# Tuning a minibinder against a Clostridium phosphatase

A tryptophan, its broad indole ring able both to meet nonpolar side chains and to donate a hydrogen bond, marks this site on a Clostridium phosphatase. Around it lie other aromatics, a methionine and a scattering of charges. The binder is an 83-residue helical miniprotein.

Target sequence: MSISKISTIIFDAGGVLLYIKRRRNDIVKELLLSMGYNIDSINNAIMAGNEFDEKYFSNEARIYNWKDEKNWLIGHYNAIAKCVDEKNDYLADKLFMLTFDTYEYVIYPKVIEVLETLKDNYKLGIISNALPSLDWAFDTLGIRKYFDNIIISAYEGVEKPDETIYFSAVDKLGCKFEECIFIDDKIENVQAAEKLGMKGFYLDRKEYTLKAVLDLLDDKFDVA

Starting binder: MRTAQEVLREARRVFRRFVEILGPLQTGDPLDPKMLTLARELKRLAEEAEAAGDNEAAASQVEYMYDLAADSMPVKELEAALQ

All structures here are computed, and each outcome is a forecast about binding rather than a measurement.

At the start, binder helix 3 lies along the target's Trp136, Trp66 and Phe100. Helix 1 covers the target's Met97 and Leu98, and the following loop reaches its Asp89 and Tyr90. Mutations always refer to the binder, and each round is compared with the working design, the best so far.

## Round 1: L31A/N55A

L31A/N55A makes predicted binding much weaker, and the model cannot place the binder reliably. Binder Leu31 only grazed target Tyr90, while Asn55 hydrogen-bonded to target Asp139. Alanine cannot make that side-chain bond, but either truncation could be responsible. Both are discarded.

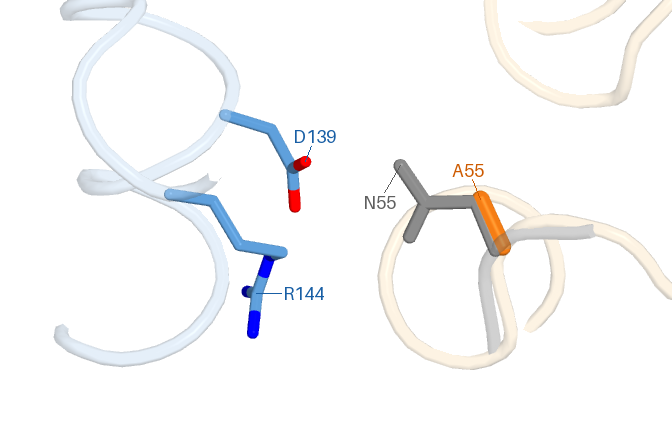
N55A, overlaid on the earlier pose near target Asp139 and Arg144, with the old side chain gray, the new one orange and target residues blue. Here and below, any dashes link polar atoms that lie close in one sampled model; a bond that most other predictions lack is treated as absent in the text.

## Round 2: A57S/Q61H

A57S/Q61H is predicted to improve binding and becomes the working design. On helix 3, Ser57 keeps the backbone hydrogen bond to target Trp136 and adds hydrogen bonds to target Asp139 and Arg144. His61 touches target Phe100 as well as Trp136, whereas glutamine reached only the tryptophan. A hydroxyl among charges and a ring among aromatics both plausibly help.

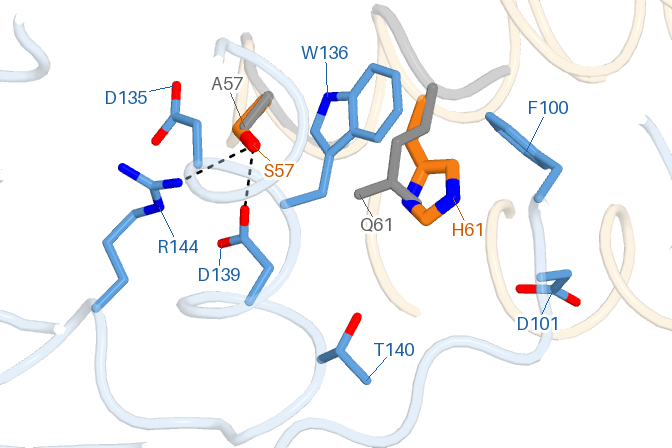
A57S/Q61H with target Phe100, Trp136, Asp139 and Arg144.

## Round 3: F15L/R16V/L22D/Y64L

By the model, F15L/R16V/L22D/Y64L is far less likely to bind, and it is dropped. Leu15 loses target Met97, and Leu64 loses target Lys70 and Phe96. Asp22 trades leucine's broad contact for a salt bridge to target Lys94, while position 16 has no stable partner either way. One new ion pair probably cannot repay so much lost nonpolar contact.

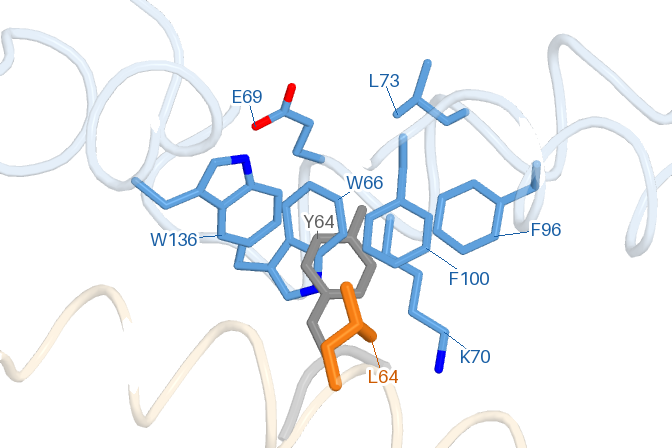
Y64L amid target Trp66, Lys70, Phe96, Phe100 and Trp136.

## Round 4: D29G/N55K/E63A/S72N

With D29G/N55K/E63A/S72N, predicted binding falls sharply, so the working design stays. Lys55 loses the hydrogen bond to target Asp139, despite its complementary charge. Ala63 and Asn72 only brush their former partners, target Trp66 and Asp93. Gly29 gives up a faint contact with target Tyr90 and may loosen its loop, where other contacts also disappear.

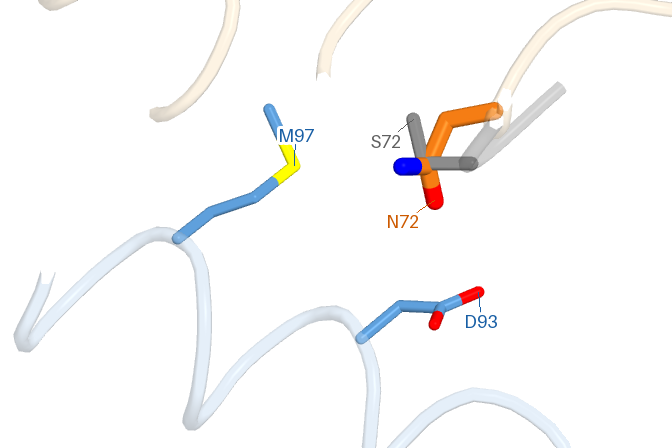
S72N beside target Asp93 and Met97.

## Round 5: Q5R/E63Y

Q5R/E63Y leaves predicted binding about the same and is not kept. Arg5 in helix 1 preserves glutamine's hydrogen bond to the backbone of target Asp139, and Tyr63 rests against target Trp66 as glutamate did. Neither larger side chain finds a new partner.

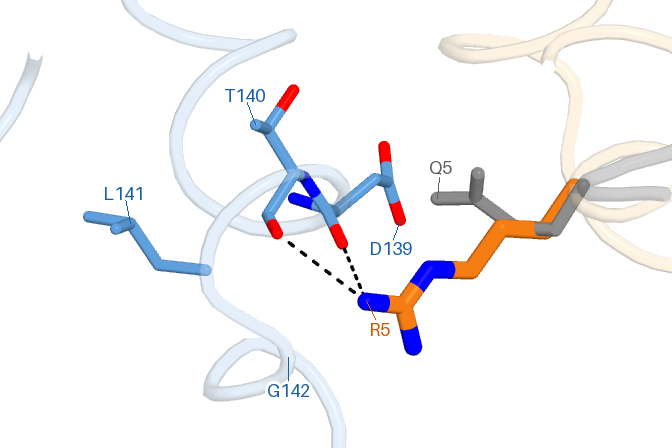
Q5R near target Asp139 and Thr140.

## Round 6: Q26I/H61A

Q26I/H61A is predicted to impair binding severely, yields no trustworthy complex, and is rejected. Loop residue Gln26 only skimmed target Asn88 and Tyr90, whereas His61 lay against target Phe100 and Trp136. Removing that ring is the likelier cause, though it is not tested alone.

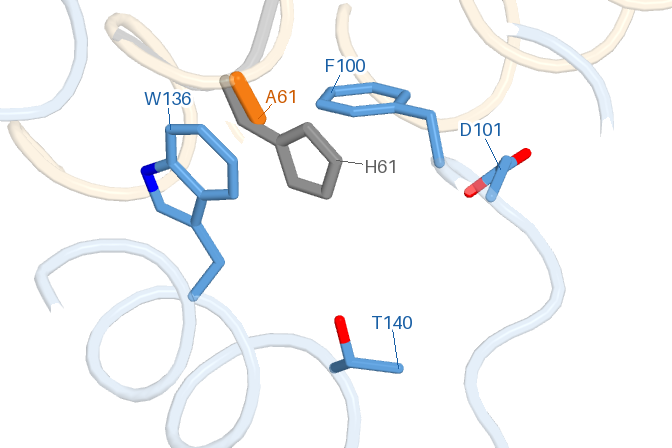
H61A, overlaid on the earlier pose, with target Phe100 and Trp136.

## Round 7: G23E/D67E

Predicted binding is stronger with G23E/D67E, and both mutations carry forward. Glu23, ending helix 1, keeps the backbone hydrogen bond to target Lys94 and adds contact with target Leu98. Glu67 retains aspartate's contact with target Trp66 and its salt bridge to Lys70. Glutamate also suits helices better than either residue it replaces, which may contribute.

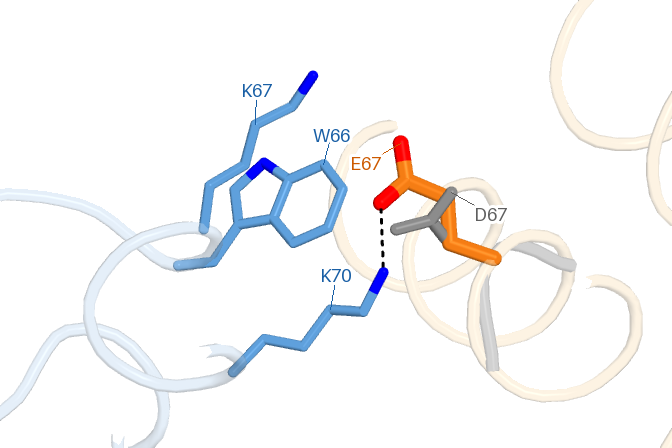
D67E with target Trp66, Lys67 and Lys70.

## Round 8: A69R

A69R brings no clear change in predicted binding and is set aside. Arginine leans on target Met97, which alanine scarcely reached. Elsewhere, binder Met73 gains contacts while Gln5 and Ser72 lose some, so gains and losses may cancel.

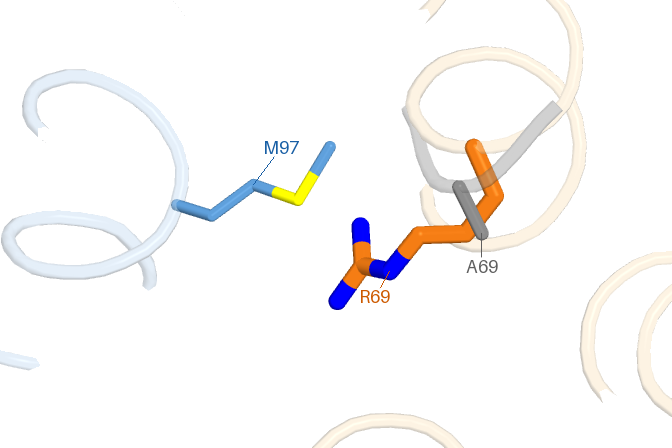
A69R next to target Met97.

## Round 9: H61Y

H61Y is more likely to bind, by the model, and becomes the working design. Tyrosine has the same target partners as histidine: Phe100, Trp136 and a hydrogen bond to Asp101. This lone mutation earns the credit, but its contacts do not show why. The larger ring may fill the space between the two aromatics better.

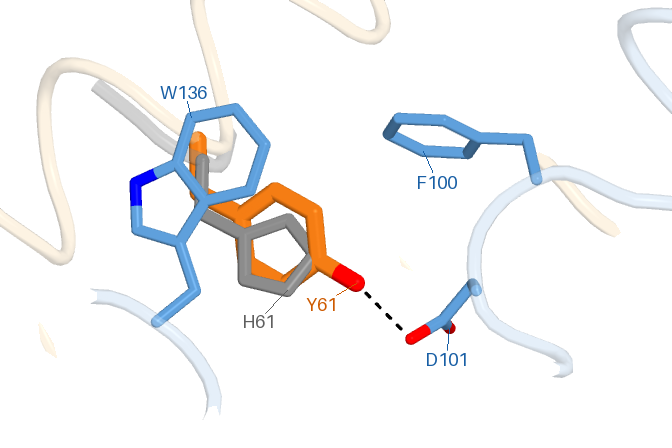
H61Y with target Phe100, Asp101 and Trp136.

## Round 10: R12T/Q26E/A58L/M73K

R12T/Q26E/A58L/M73K strengthens predicted binding, and all four are adopted. Glu26 turns a marginal contact into a salt bridge with target Lys94, and Leu58 reaches target Asp139 where alanine had no lasting partner. In helix 4, Lys73 keeps methionine's contacts with target Tyr90 and Asp93 and adds a hydrogen bond to the Asp89 backbone.

These additions apparently outweigh two losses at target Asp101: the salt bridge from Arg12 and the hydrogen bond from Tyr61.

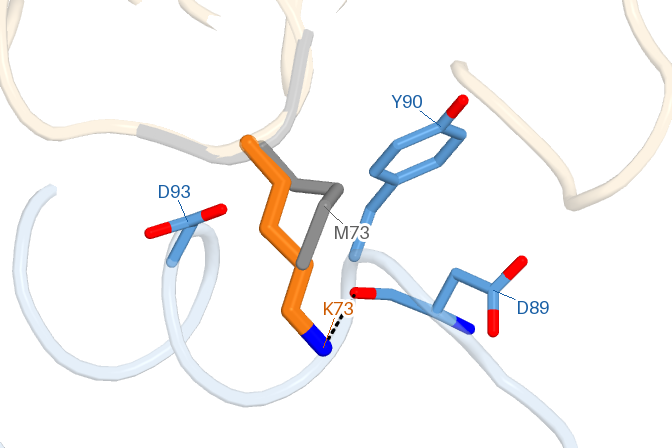
M73K with target Asp89, Tyr90 and Asp93.

## Round 11: P24F/E26K/Y64R/A69V

P24F/E26K/Y64R/A69V is predicted to impair binding and goes no further. Lys26 forfeits the salt bridge to target Lys94. Arg64 hydrogen-bonds to target Tyr155 and the Pro132 backbone, but abandons Lys70, Phe96 and Trp136. Val69 meets target Met97, and Phe24 finds no stable partner. The new contacts seem a poor exchange for the old.

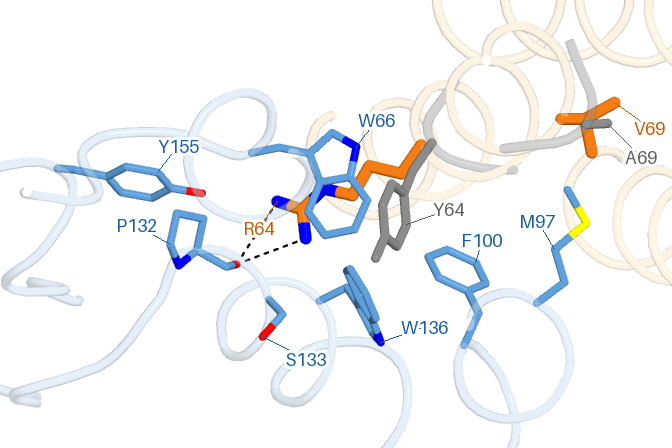
Y64R/A69V with target Trp66, Met97, Phe100, Pro132 and Tyr155.

## Round 12: P24K/E77D

Predicted binding holds roughly steady with P24K/E77D, which is not adopted. Lys24 loses proline's faint contact with target Lys94. The shorter Asp77 loses the hydrogen bond to target Tyr90, and binder Leu31 also slips off that ring. These contacts appear dispensable.

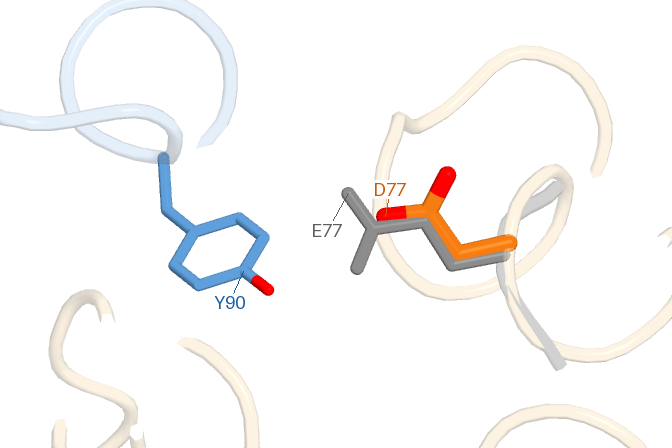
E77D beside target Tyr90.

## Round 13: L31F/S72R

L31F/S72R is far less likely to bind, by the model, which finds no dependable arrangement, and the pair is dropped. Both sit in loops, where Leu31 lay against target Tyr90 and Ser72 against target Asp93. Bulkier side chains may crowd the interface or disturb the binder's fold.

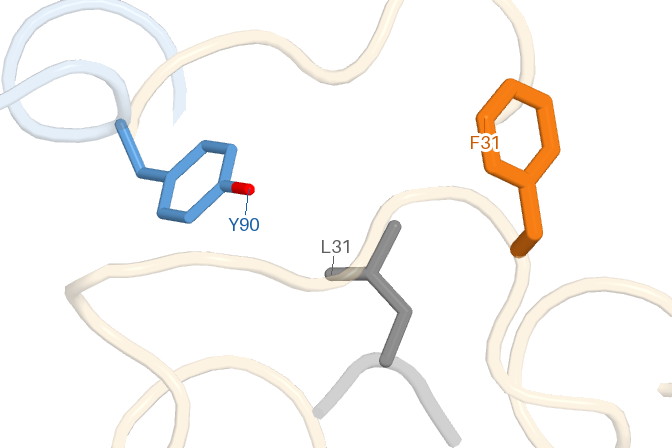
L31F, overlaid on the earlier pose, near target Tyr90.

## Round 14: L31A/E67V/P74N/E77K

L31A/E67V/P74N/E77K greatly weakens predicted binding, leaves the docking uncertain, and is discarded. Binder Leu31, Pro74 and Glu77 all touched target Tyr90, and valine cannot reproduce Glu67's salt bridges to target Lys67 and Lys70. Every variant altering Leu31 has lacked a reliable complex, although each also carried other mutations.

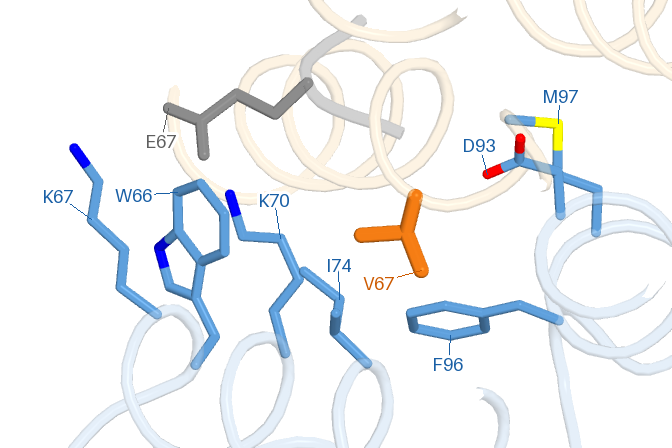
E67V, overlaid on the earlier pose, with target Trp66, Lys67 and Lys70.

## Round 15: L22V/Y61D/E63S/P74F

Predicted binding is much weaker for L22V/Y61D/E63S/P74F, so the working design stands. Asp61 loses target Phe100 and Thr140 and brings a negative charge close to target Asp139, a likely repulsion. Val22 no longer reaches target Asp93, nor Ser63 target Trp66. Phe74 extends from target Tyr90 to Asp93 and Met97 without rescuing the set.

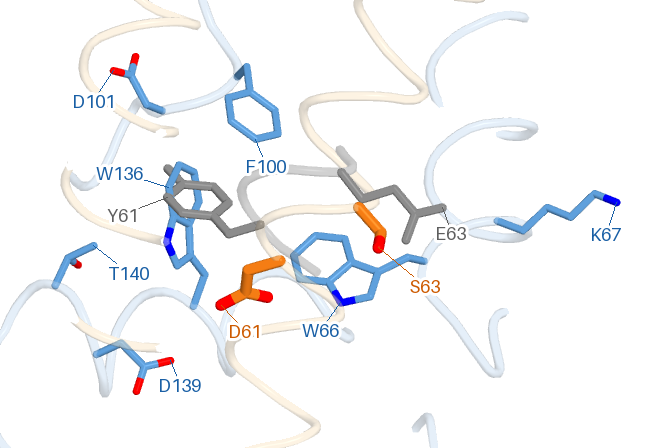
Y61D/E63S with target Trp66, Phe100, Trp136 and Asp139.

## Round 16: S57Y/Y64W/E67V/K73H

S57Y/Y64W/E67V/K73H lowers predicted binding and is not kept. Trp64 holds all of tyrosine's partners and adds target Glu69 and Leu73, but Val67 loses both salt bridges. Tyr57 swaps its hydrogen bond to target Asp139 for contact with Asp135 and Arg144. His73 gains a bond to target Asp93 while losing the one to Asp89. Broader contact may not make up for the missing polar pairings.

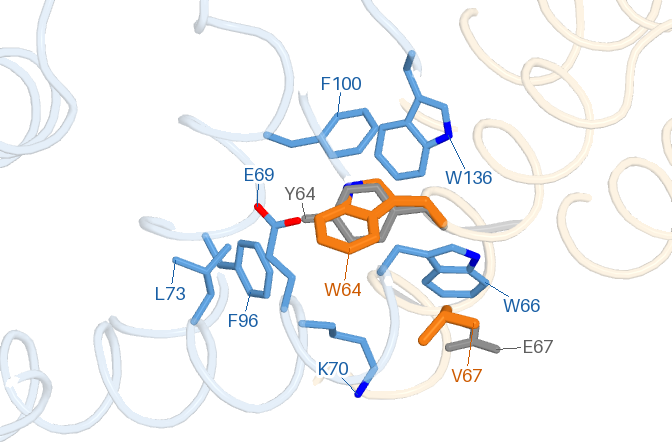
Y64W/E67V with target Trp66, Glu69, Lys70, Leu73 and Phe96.

## Round 17: E26R/L58H/Y64N/E67M

The model expects E26R/L58H/Y64N/E67M to impair binding greatly, and it is rejected. Arg26 loses the salt bridge to target Lys94, and His58 shifts from target Asp139 to Trp136. Asn64 keeps only target Trp66 and Phe100, while Met67 touches target Lys67 and Lys70 without pairing charges. Losing aromatic contact and salt bridges together probably explains the drop.

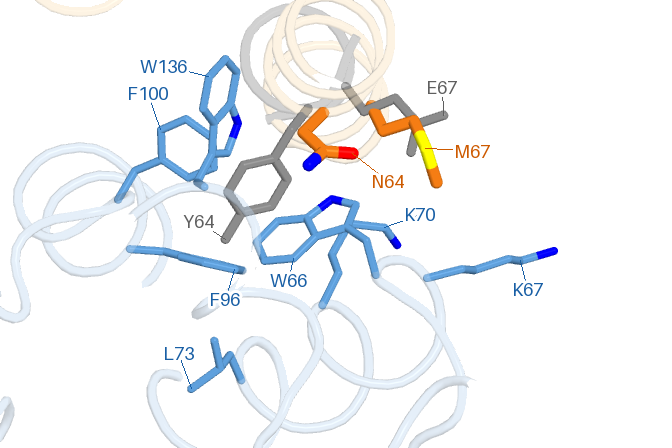
Y64N/E67M with target Trp66, Lys67, Lys70, Phe96 and Phe100.

## Round 18: E67Q/S72T

With E67Q/S72T, predicted binding is essentially unchanged, and the working design remains. Thr72 sits against target Asp93 as serine did. Gln67 still touches target Trp66 and Lys70 but forms no salt bridges. This suggests that the charge at binder position 67 is not essential, and cautions against blaming earlier declines on those bridges alone.

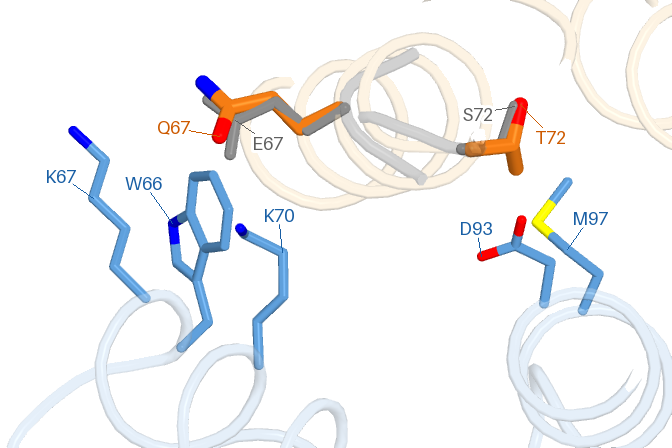
E67Q/S72T with target Trp66, Lys67, Lys70 and Asp93.

## The resulting design

The best design comes from round 10 and carries R12T/G23E/Q26E/A57S/A58L/Q61Y/D67E/M73K. Its predicted binding is far stronger than the starting binder's, and its interface is modelled with confidence.

Final binder: MRTAQEVLREATRVFRRFVEILEPLETGDPLDPKMLTLARELKRLAEEAEAAGDNESLASYVEYMYELAADSKPVKELEAALQ

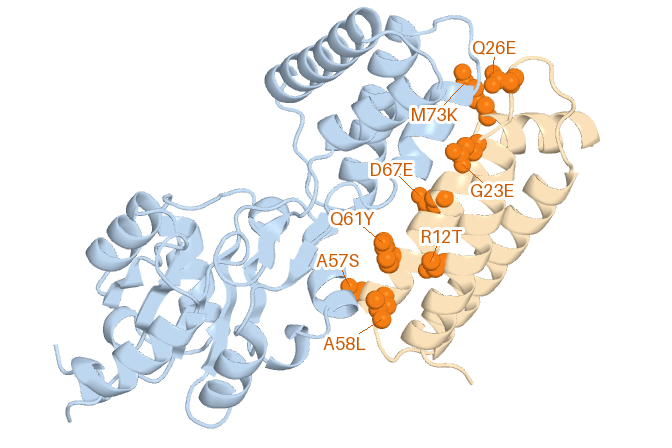
The final complex, with the target pale blue, the binder pale orange and side chains that differ from the start as orange spheres.

## What this target wants

The predictions favor aromatic rings on helix 3. Tyrosine at binder position 61, against target Phe100 and Trp136, is the only gain traced to one mutation. Tyr64 spans those two plus target Trp66 and Phe96, and every set replacing it fares worse. On helix 1, the favored designs keep nonpolar Phe15, Phe18, Val19 and Leu22 over target Met97 and Leu98.

Around this core, the predictions favor binder Asn55, Ser57 and Leu58 at target Asp139, Glu23 and Glu26 around target Lys94, and Lys73 by the Asp89 backbone. Position 67 accepts glutamate or glutamine, and position 72 serine or threonine.

They argue against shrinking the rings at binder positions 61 and 64, placing an acid at 22 or 61, putting a positive charge at 26 or 55, and altering Leu31. These warnings all come from combined mutations, so each is an inference.